# Nanobody variants against a putative Se/S carrier protein-like domain

A glutamate projects from a helix of the target, a putative Se/S carrier protein-like domain-containing protein from Bacillales, and accepts hydrogen bonds from the starting nanobody's CDR1 and CDR2. All structures and binding changes described here come from computation, not experiment.

Target sequence: MLIAFDSTQQALRAEMLLEYADIDIDIRPTPKEITAGCALSIEFPNEDLERVKPILREEKVEIRGLFQSSGSGYEMINF

Starting nanobody: QVQLQESGGGLVQPGGSLRLSCAASGDFDSIYAVGWYRQAPGHQRELVAVKSKGSDPFYTESVKGRFTISRDNARKMVYLQMNSLKPEDTAVYYCNALRARRGGSGLDLYEYWGQGTQVTVSS

Here is the predicted structure of the unmutated complex.
């Protein structure tokens, strides 16, 4: 799973919040097929999606979107 | 409060090296992330490198392998080592810091900028 951002500030805020929740995240370059204002994206395990969603909602993290990796690229999920 | 001041810019030939420095004053220990941005004339400011407490340094693709960001907490300094410089690296370079504060409404980050230092790569 990938989180894309329009703001580096929001990307780093999300990094801090997810690390505090002990979620295994990785900072990655935003894939070229995703239109976003920030070059940083956060990758996290698919099994953690239901832990990540409430953190983003409750802390009001501003994101471009949540994306699922597929064989043809990335698909934005409803959040 | 945090105040940032860059130094170390200048004129250098292609293939050369520069080390940019950013002196921080104030509450450096509360800084979660440090970074370098650059802006060339007629272009938007772009991220060059960022280092948070939680992750390895991130570099924009065009500088990866040539630039190294580092942080010295004892000296309250942030550095950008720039090697194998190219004409396209010509820009004003800005030091950036993000300070974390947990407030009543959640986690806030406060952003601080230096004044910038000019780097010119030209033969």
């Amino acid at each position: 799973m990938l989180i894309a951002f329009d703001s580096t500030q929001q990307a780093l805020r999300a990094e801090m919040l997810l690390e505090y929740a002990d979620i295994d995240i990785d900072i990655r370059p935003t894939p070229k097929e995703i239109t976003a204002g920030c070059a940083l994206s956060i990758e996290f395990p698919n099994e953690d999606l239901e832990r990540v969603k409430p953190i983003l909602r409750e802390e009001k993290v501003e994101i471009r979107g949540l994306f699922q990796s597929s064989g043809s690229g990335y698909e934005m999920i409803n959040f | 409060q945090v105040q940032l001041q860059e130094s170390g810019g200048g004129l250098v030939q292609p293939g050369g090296s520069l080390r940019l420095s950013c002196a921080a004053s104030g509450d450096f220990d509360s800084i979660y992330a440090v970074g370098w941005y650059r802006q060339a004339p007629g272009h938007q400011r772009e991220l060059v490198a960022v280092k948070s407490k939680g992750s390895d340094p991130f570099y924009t693709e065009s500088v990866k392998g040539r630039f190294t960001i580092s942080r010295d907490n004892a000296r309250k300094m942030v550095y950008l080592q720039m090697n194998s410089l190219k004409p396209e690296d010509t820009a004003v370079y800005y030091c950036n810091a993000l300070r974390a504060r947990r407030g009543g409404s959640g986690l806030d980050l406060y952003e601080y900028w230096g004044q910038g230092t000019q780097v010119t790569v030209s033969s």

Numbering is sequential along each chain rather than by an antibody scheme. The glutamate is target Glu15, and its partners are binder Tyr32, Ser52 and Ser55. Mutations are always in the binder, and each variant is compared with its parent sequence, the best design up to that point.

## Alanine in place of Ser55, tyrosine in place of Leu109

Ser55 hydrogen-bonds to target Glu15. Leu109, in CDR3, rests on target Leu12 and Arg13, with a backbone hydrogen bond to Gln9. The variant ranks worse and is dropped. Ala55 only grazes Glu15, while Tyr109 keeps Arg13 and hydrogen-bonds to target Gln10 but gives up Gln9 and Leu12. Binder Leu107 also loses its backbone bond to Arg13, suggesting that the larger ring displaces CDR3, although neither mutation is isolated.

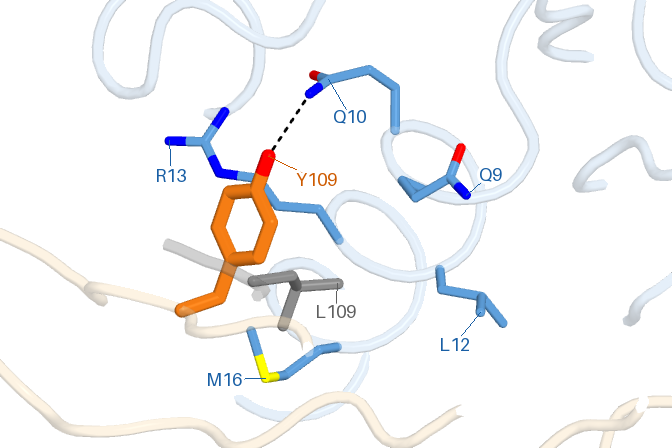
Tyrosine in place of Leu109 near target Gln9, Gln10, Leu12 and Arg13, with the old side chain gray, the new one orange and target residues blue. Dashes in these pictures mark polar contacts in a single prediction; a bond that most other predictions lack is treated as absent in the text.

## Asparagine in place of Tyr32, tyrosine in place of Phe58

Tyr32 bonds to target Glu15 and lies against Met16, while Phe58 covers target Ile27, Pro29, Ala39 and Leu40. This pair is predicted to weaken binding and is not kept. No reliable complex emerges. Asparagine may be too short to reach Glu15, or the added hydroxyl at 58 may suit a nonpolar patch poorly.

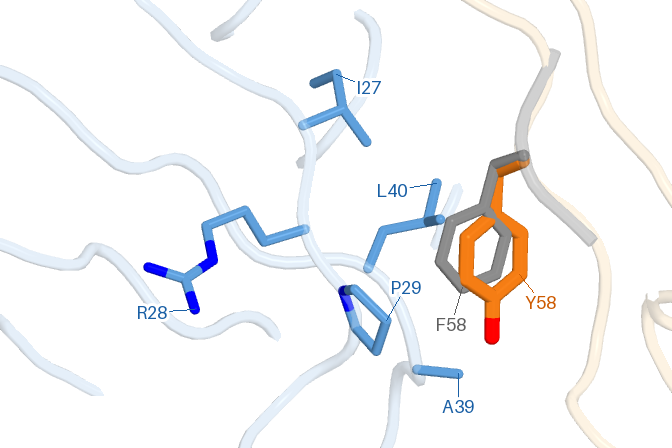
Tyrosine in place of Phe58, with target Ile27, Pro29, Ala39 and Leu40.

## Leucine in place of Gly54

Gly54, in CDR2, only skims target Glu15 and Glu19. With leucine the modelled interaction gets stronger, and this variant becomes the parent sequence. Leu54 lies against target Glu19 and Tyr20, probably covering surface that glycine leaves exposed. Elsewhere, binder Asp108 gains a salt bridge with target Arg13 and binder Glu111 meets target Gln9, while a few nonpolar contacts are lost.

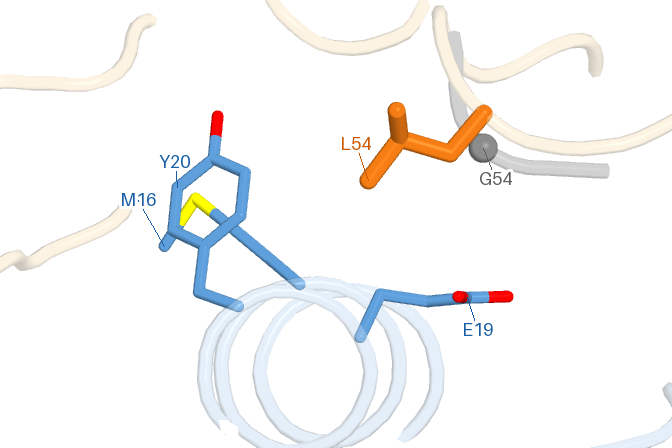
Leucine in place of Gly54, with target Met16, Glu19 and Tyr20.

## Isoleucine in place of Phe58, arginine in place of Glu111

Phe58 sits on target Pro29, Ala39 and Leu40, and Glu111 touches target Gln9. The variant is a far poorer predicted binder and is discarded. Its placement on the target is uncertain, so the cost cannot be divided between losing the flat ring and reversing a charge.

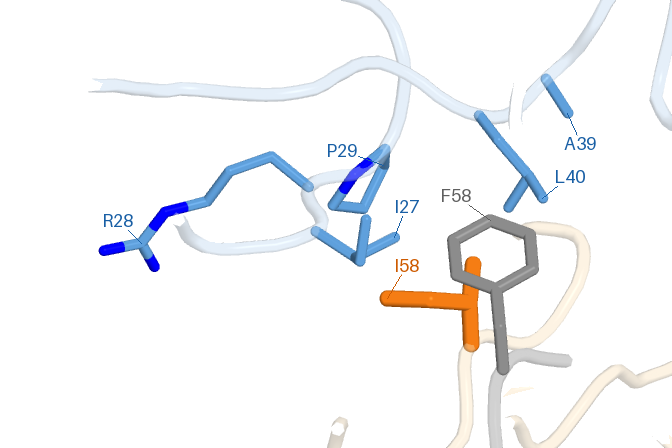
Isoleucine in place of Phe58, with target Pro29, Ala39 and Leu40.

## Tyrosine in place of Glu111

Glu111, which touches target Gln9, now changes alone. The variant ranks far worse, leaving the parent sequence unchanged, and again cannot be placed reliably. One modest contact does not explain so large an effect. Tyrosine and arginine both add bulk and remove a negative charge, and either property could matter.

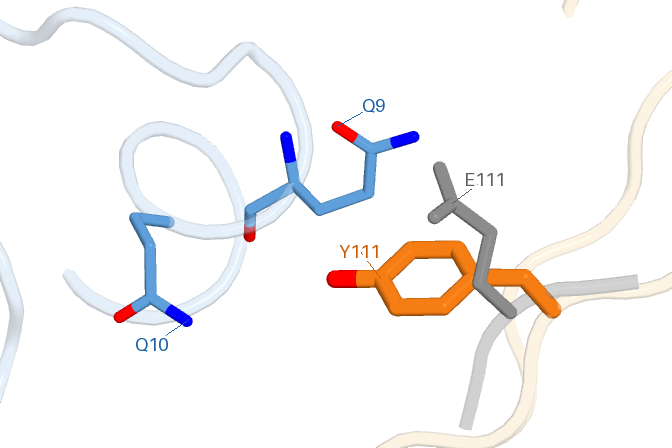
Tyrosine in place of Glu111, with target Gln9 and Gln10.

## Asparagine in place of Leu54, tryptophan in place of Phe58

Leu54 contacts target Glu19 and Tyr20, and Phe58 the patch around target Pro29. Together these mutations are expected to hurt greatly, and both are rejected. Without a dependable model the cause is speculative: asparagine offers less nonpolar surface, and tryptophan may be too large.

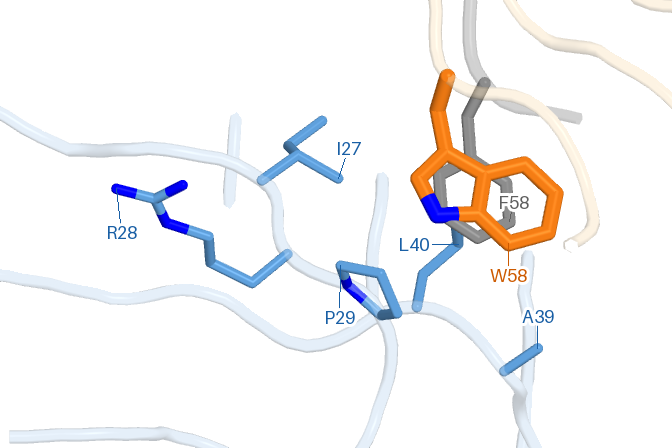
Tryptophan in place of Phe58, with target Pro29, Ala39 and Leu40.

## Glutamate in place of Phe58, asparagine in place of Asp108

Phe58 covers target Pro29, Ala39 and Leu40, and Asp108 pairs with target Arg13. The modelled interaction gets much weaker, so the parent sequence stays. Glu58 touches Ile27 and Leu40 but leaves Pro29 and Ala39, and neutral Asn108 merely brushes Arg13. Both a charge on the nonpolar patch and the broken salt bridge are plausible costs.

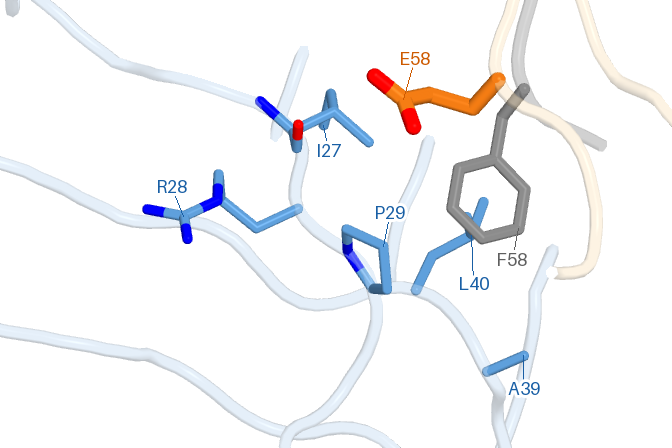
Glutamate in place of Phe58, with target Ile27, Pro29, Ala39 and Leu40.

## Proline in place of Ala100, glycine in place of Ser105

In CDR3, Ala100 makes faint contact with target Met16, as Ser105 does with target Glu59. This variant is a better predicted binder, and both mutations are carried forward. Pro100 settles against Met16, Gly105 has no lasting contact, and the backbone of binder Leu107 gains a hydrogen bond to Glu59. Proline may brace the loop while glycine lets it turn, but their contributions are not separated.

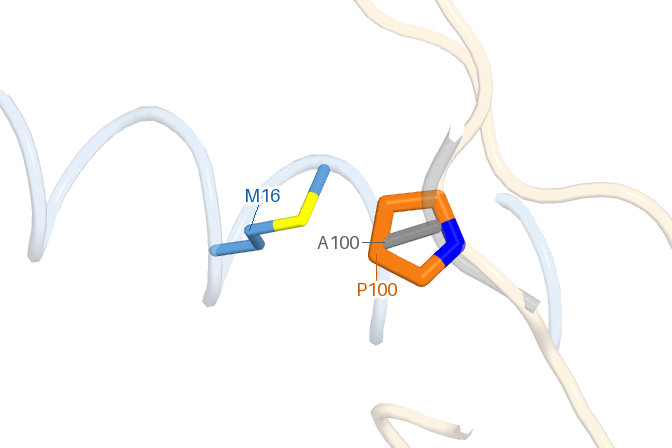
Proline in place of Ala100, with target Met16.

## Threonine in place of Ser52

Ser52 hydrogen-bonds to target Glu15. Threonine is predicted to weaken binding and is not adopted. It retains a hydroxyl yet loses the bond, only grazing target Leu12 and Glu15. Its extra methyl group probably crowds the position.

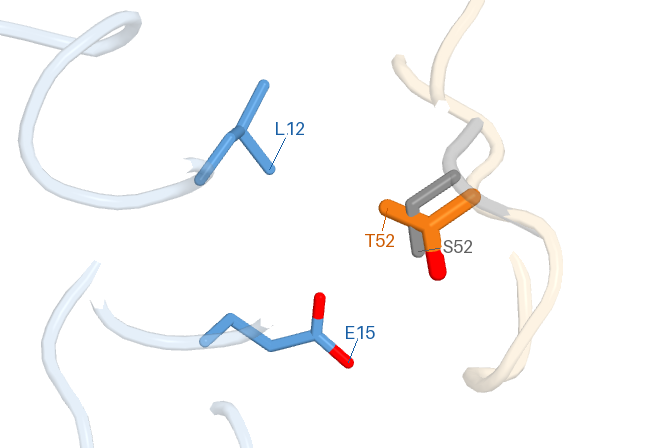
Threonine in place of Ser52, with target Leu12 and Glu15.

## Glycine in place of Ser55

Ser55 also donates a hydrogen bond to target Glu15. The variant ranks about the same, and the parent sequence keeps serine. Gly55 forms no such bond, so this interaction appears dispensable. That hints that tyrosine at 109 was the costlier partner of the earlier alanine mutation, though the parent sequence differed.

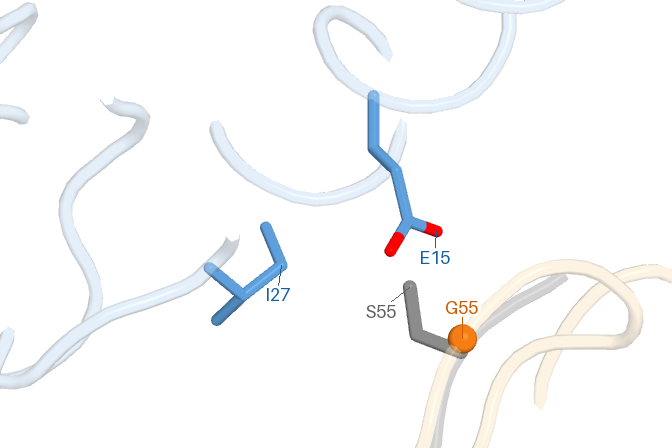
Glycine in place of Ser55, with target Glu15 and Ile27.

## Arginine in place of Phe58, serine in place of Asp108

These mutations replace the ring on target Pro29, Ala39 and Leu40 and the charged partner of target Arg13. The variant ranks far worse and is set aside. No trustworthy arrangement is found. Like the Glu58 variant, it combines a charge at 58 with a neutral residue at 108, and either may be responsible.

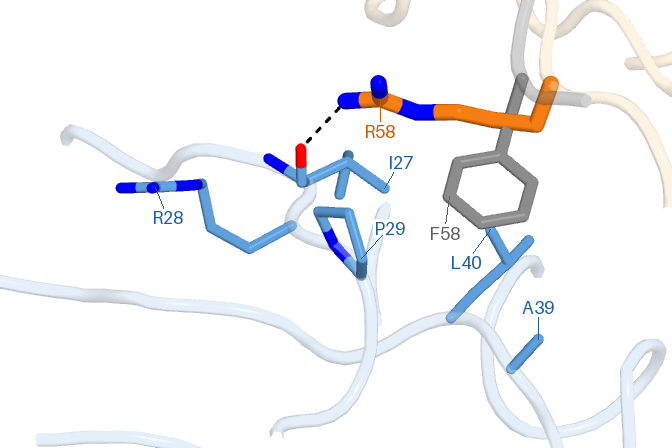
Arginine in place of Phe58, with target Arg28, Pro29, Ala39 and Leu40.

## Asparagine in place of Ser52

Ser52, bonded to target Glu15, here receives a longer polar side chain. The result is a much poorer predicted binder, and serine stays. Asn52 still hydrogen-bonds to Glu15, so the contacts do not explain the loss. Together with the threonine result, it suggests room for only a very small residue.

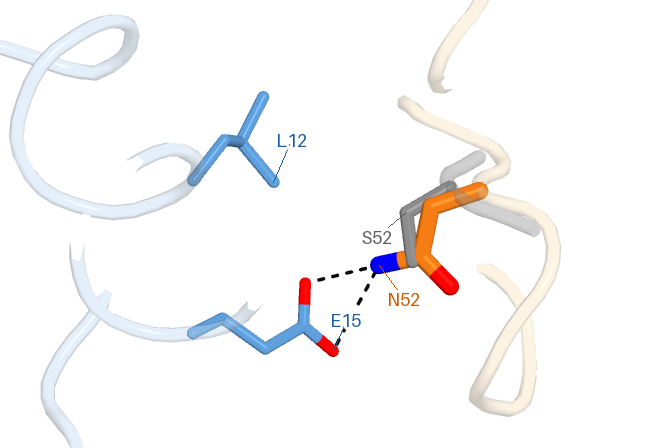
Asparagine in place of Ser52, with target Leu12 and Glu15.

## Methionine in place of Phe58

Phe58, on target Pro29, Ala39 and Leu40, is the only residue changed. Methionine is expected to hurt and is not retained. It reaches target Ile27, Arg28, Pro29 and Leu40 but loses Ala39. Nonpolar character alone seems insufficient, and a rigid ring probably fits better than a flexible chain.

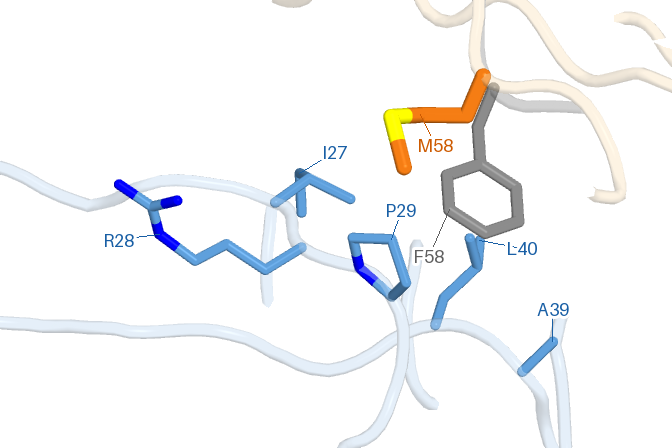
Methionine in place of Phe58, with target Ile27, Arg28, Pro29, Ala39 and Leu40.

## Aspartate in place of Leu107

Leu107 lies against target Met16 and Tyr20, while its backbone bonds to target Arg13 and Glu59. The modelled interaction gets weaker, and leucine remains. Asp107 keeps only the bond to Arg13 and brings a negative charge close to Glu59. Repulsion and lost nonpolar contact probably both contribute.

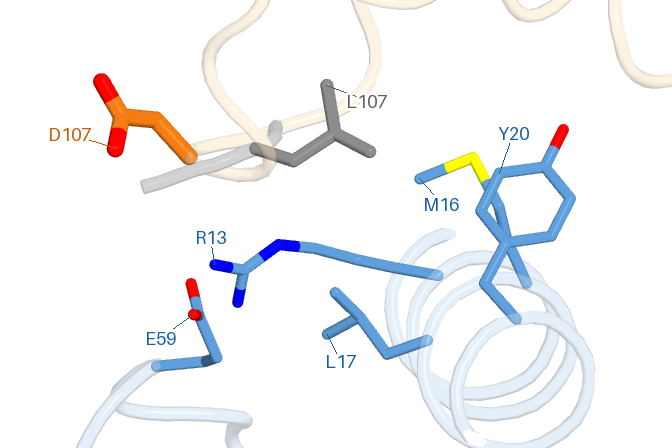
Aspartate in place of Leu107, with target Arg13, Met16, Tyr20 and Glu59.

## Leucine in place of Gly106

Gly106 scarcely reaches target Glu59. Leucine is predicted to strengthen binding and joins the parent sequence. It rests against Glu59, probably on the nonpolar stem of that side chain, adding contact without adding charge.

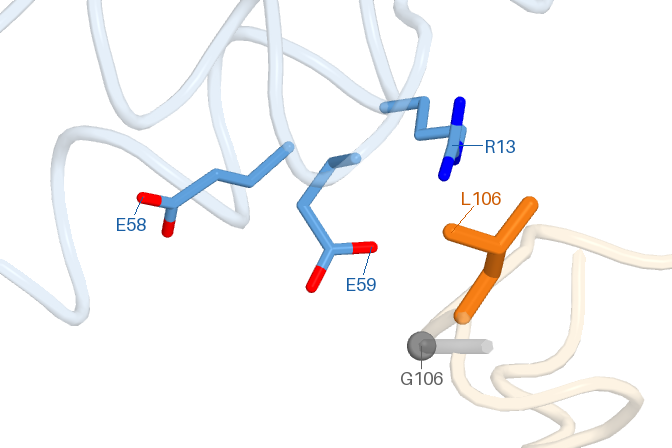
Leucine in place of Gly106, with target Arg13, Glu58 and Glu59.

## Serine in place of Gly103

Gly103, in CDR3, has no persistent contact with the target. Predicted binding is essentially unchanged, and the parent sequence stands. Ser103 likewise stays clear of the target, which likely explains the indifference.

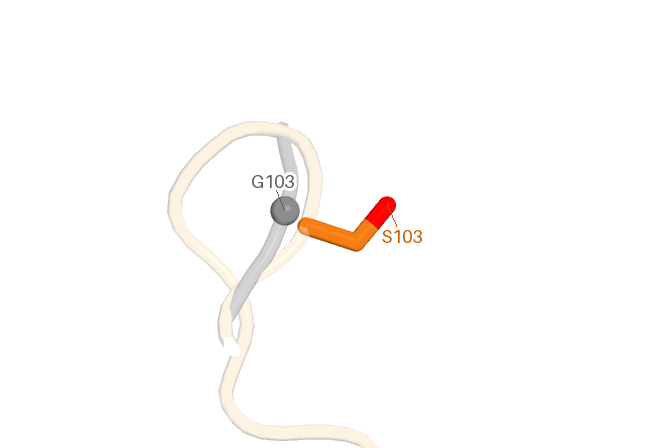
Serine in place of Gly103, with no target residue close enough to be drawn.

## The final design and what the target favors

The best design carries Leu54, Pro100, Gly105 and Leu106. It is a far better predicted binder than the starting nanobody, and its interface is modelled with confidence.

Final nanobody: QVQLQESGGGLVQPGGSLRLSCAASGDFDSIYAVGWYRQAPGHQRELVAVKSKLSDPFYTESVKGRFTISRDNARKMVYLQMNSLKPEDTAVYYCNALRPRRGGGLLDLYEYWGQGTQVTVSS

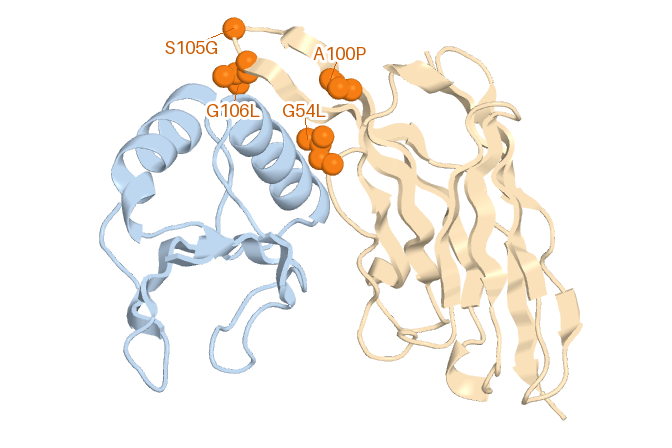
The final complex, with the target pale blue, the binder pale orange and side chains that differ from the start as orange spheres.

The predictions favor hydrogen-bond donors around target Glu15, with a small serine at binder position 52. Tyr32 is never tested alone, and Ser55 can give way to glycine. The nonpolar patch of target Pro29, Ala39 and Leu40 is best served by phenylalanine at 58, although only methionine is compared with it in isolation.

Along the target helix, the favored design sets binder Pro100, Leu107 and Leu109 against the surface formed by Leu12, Arg13, Met16, Leu17 and Tyr20. It keeps acidic residues at 108, paired with target Arg13, and at 111, beside target Gln9. Leucines at 54 and 106 extend the modelled interface onto target Glu19 and Glu59.

The predictions argue against enlarging Ser52, replacing Phe58, placing a bulky residue at 111, or putting an acid at 107 near target Glu59. Less certainly, they also disfavor tyrosine at 109 and loss of the charge at 108.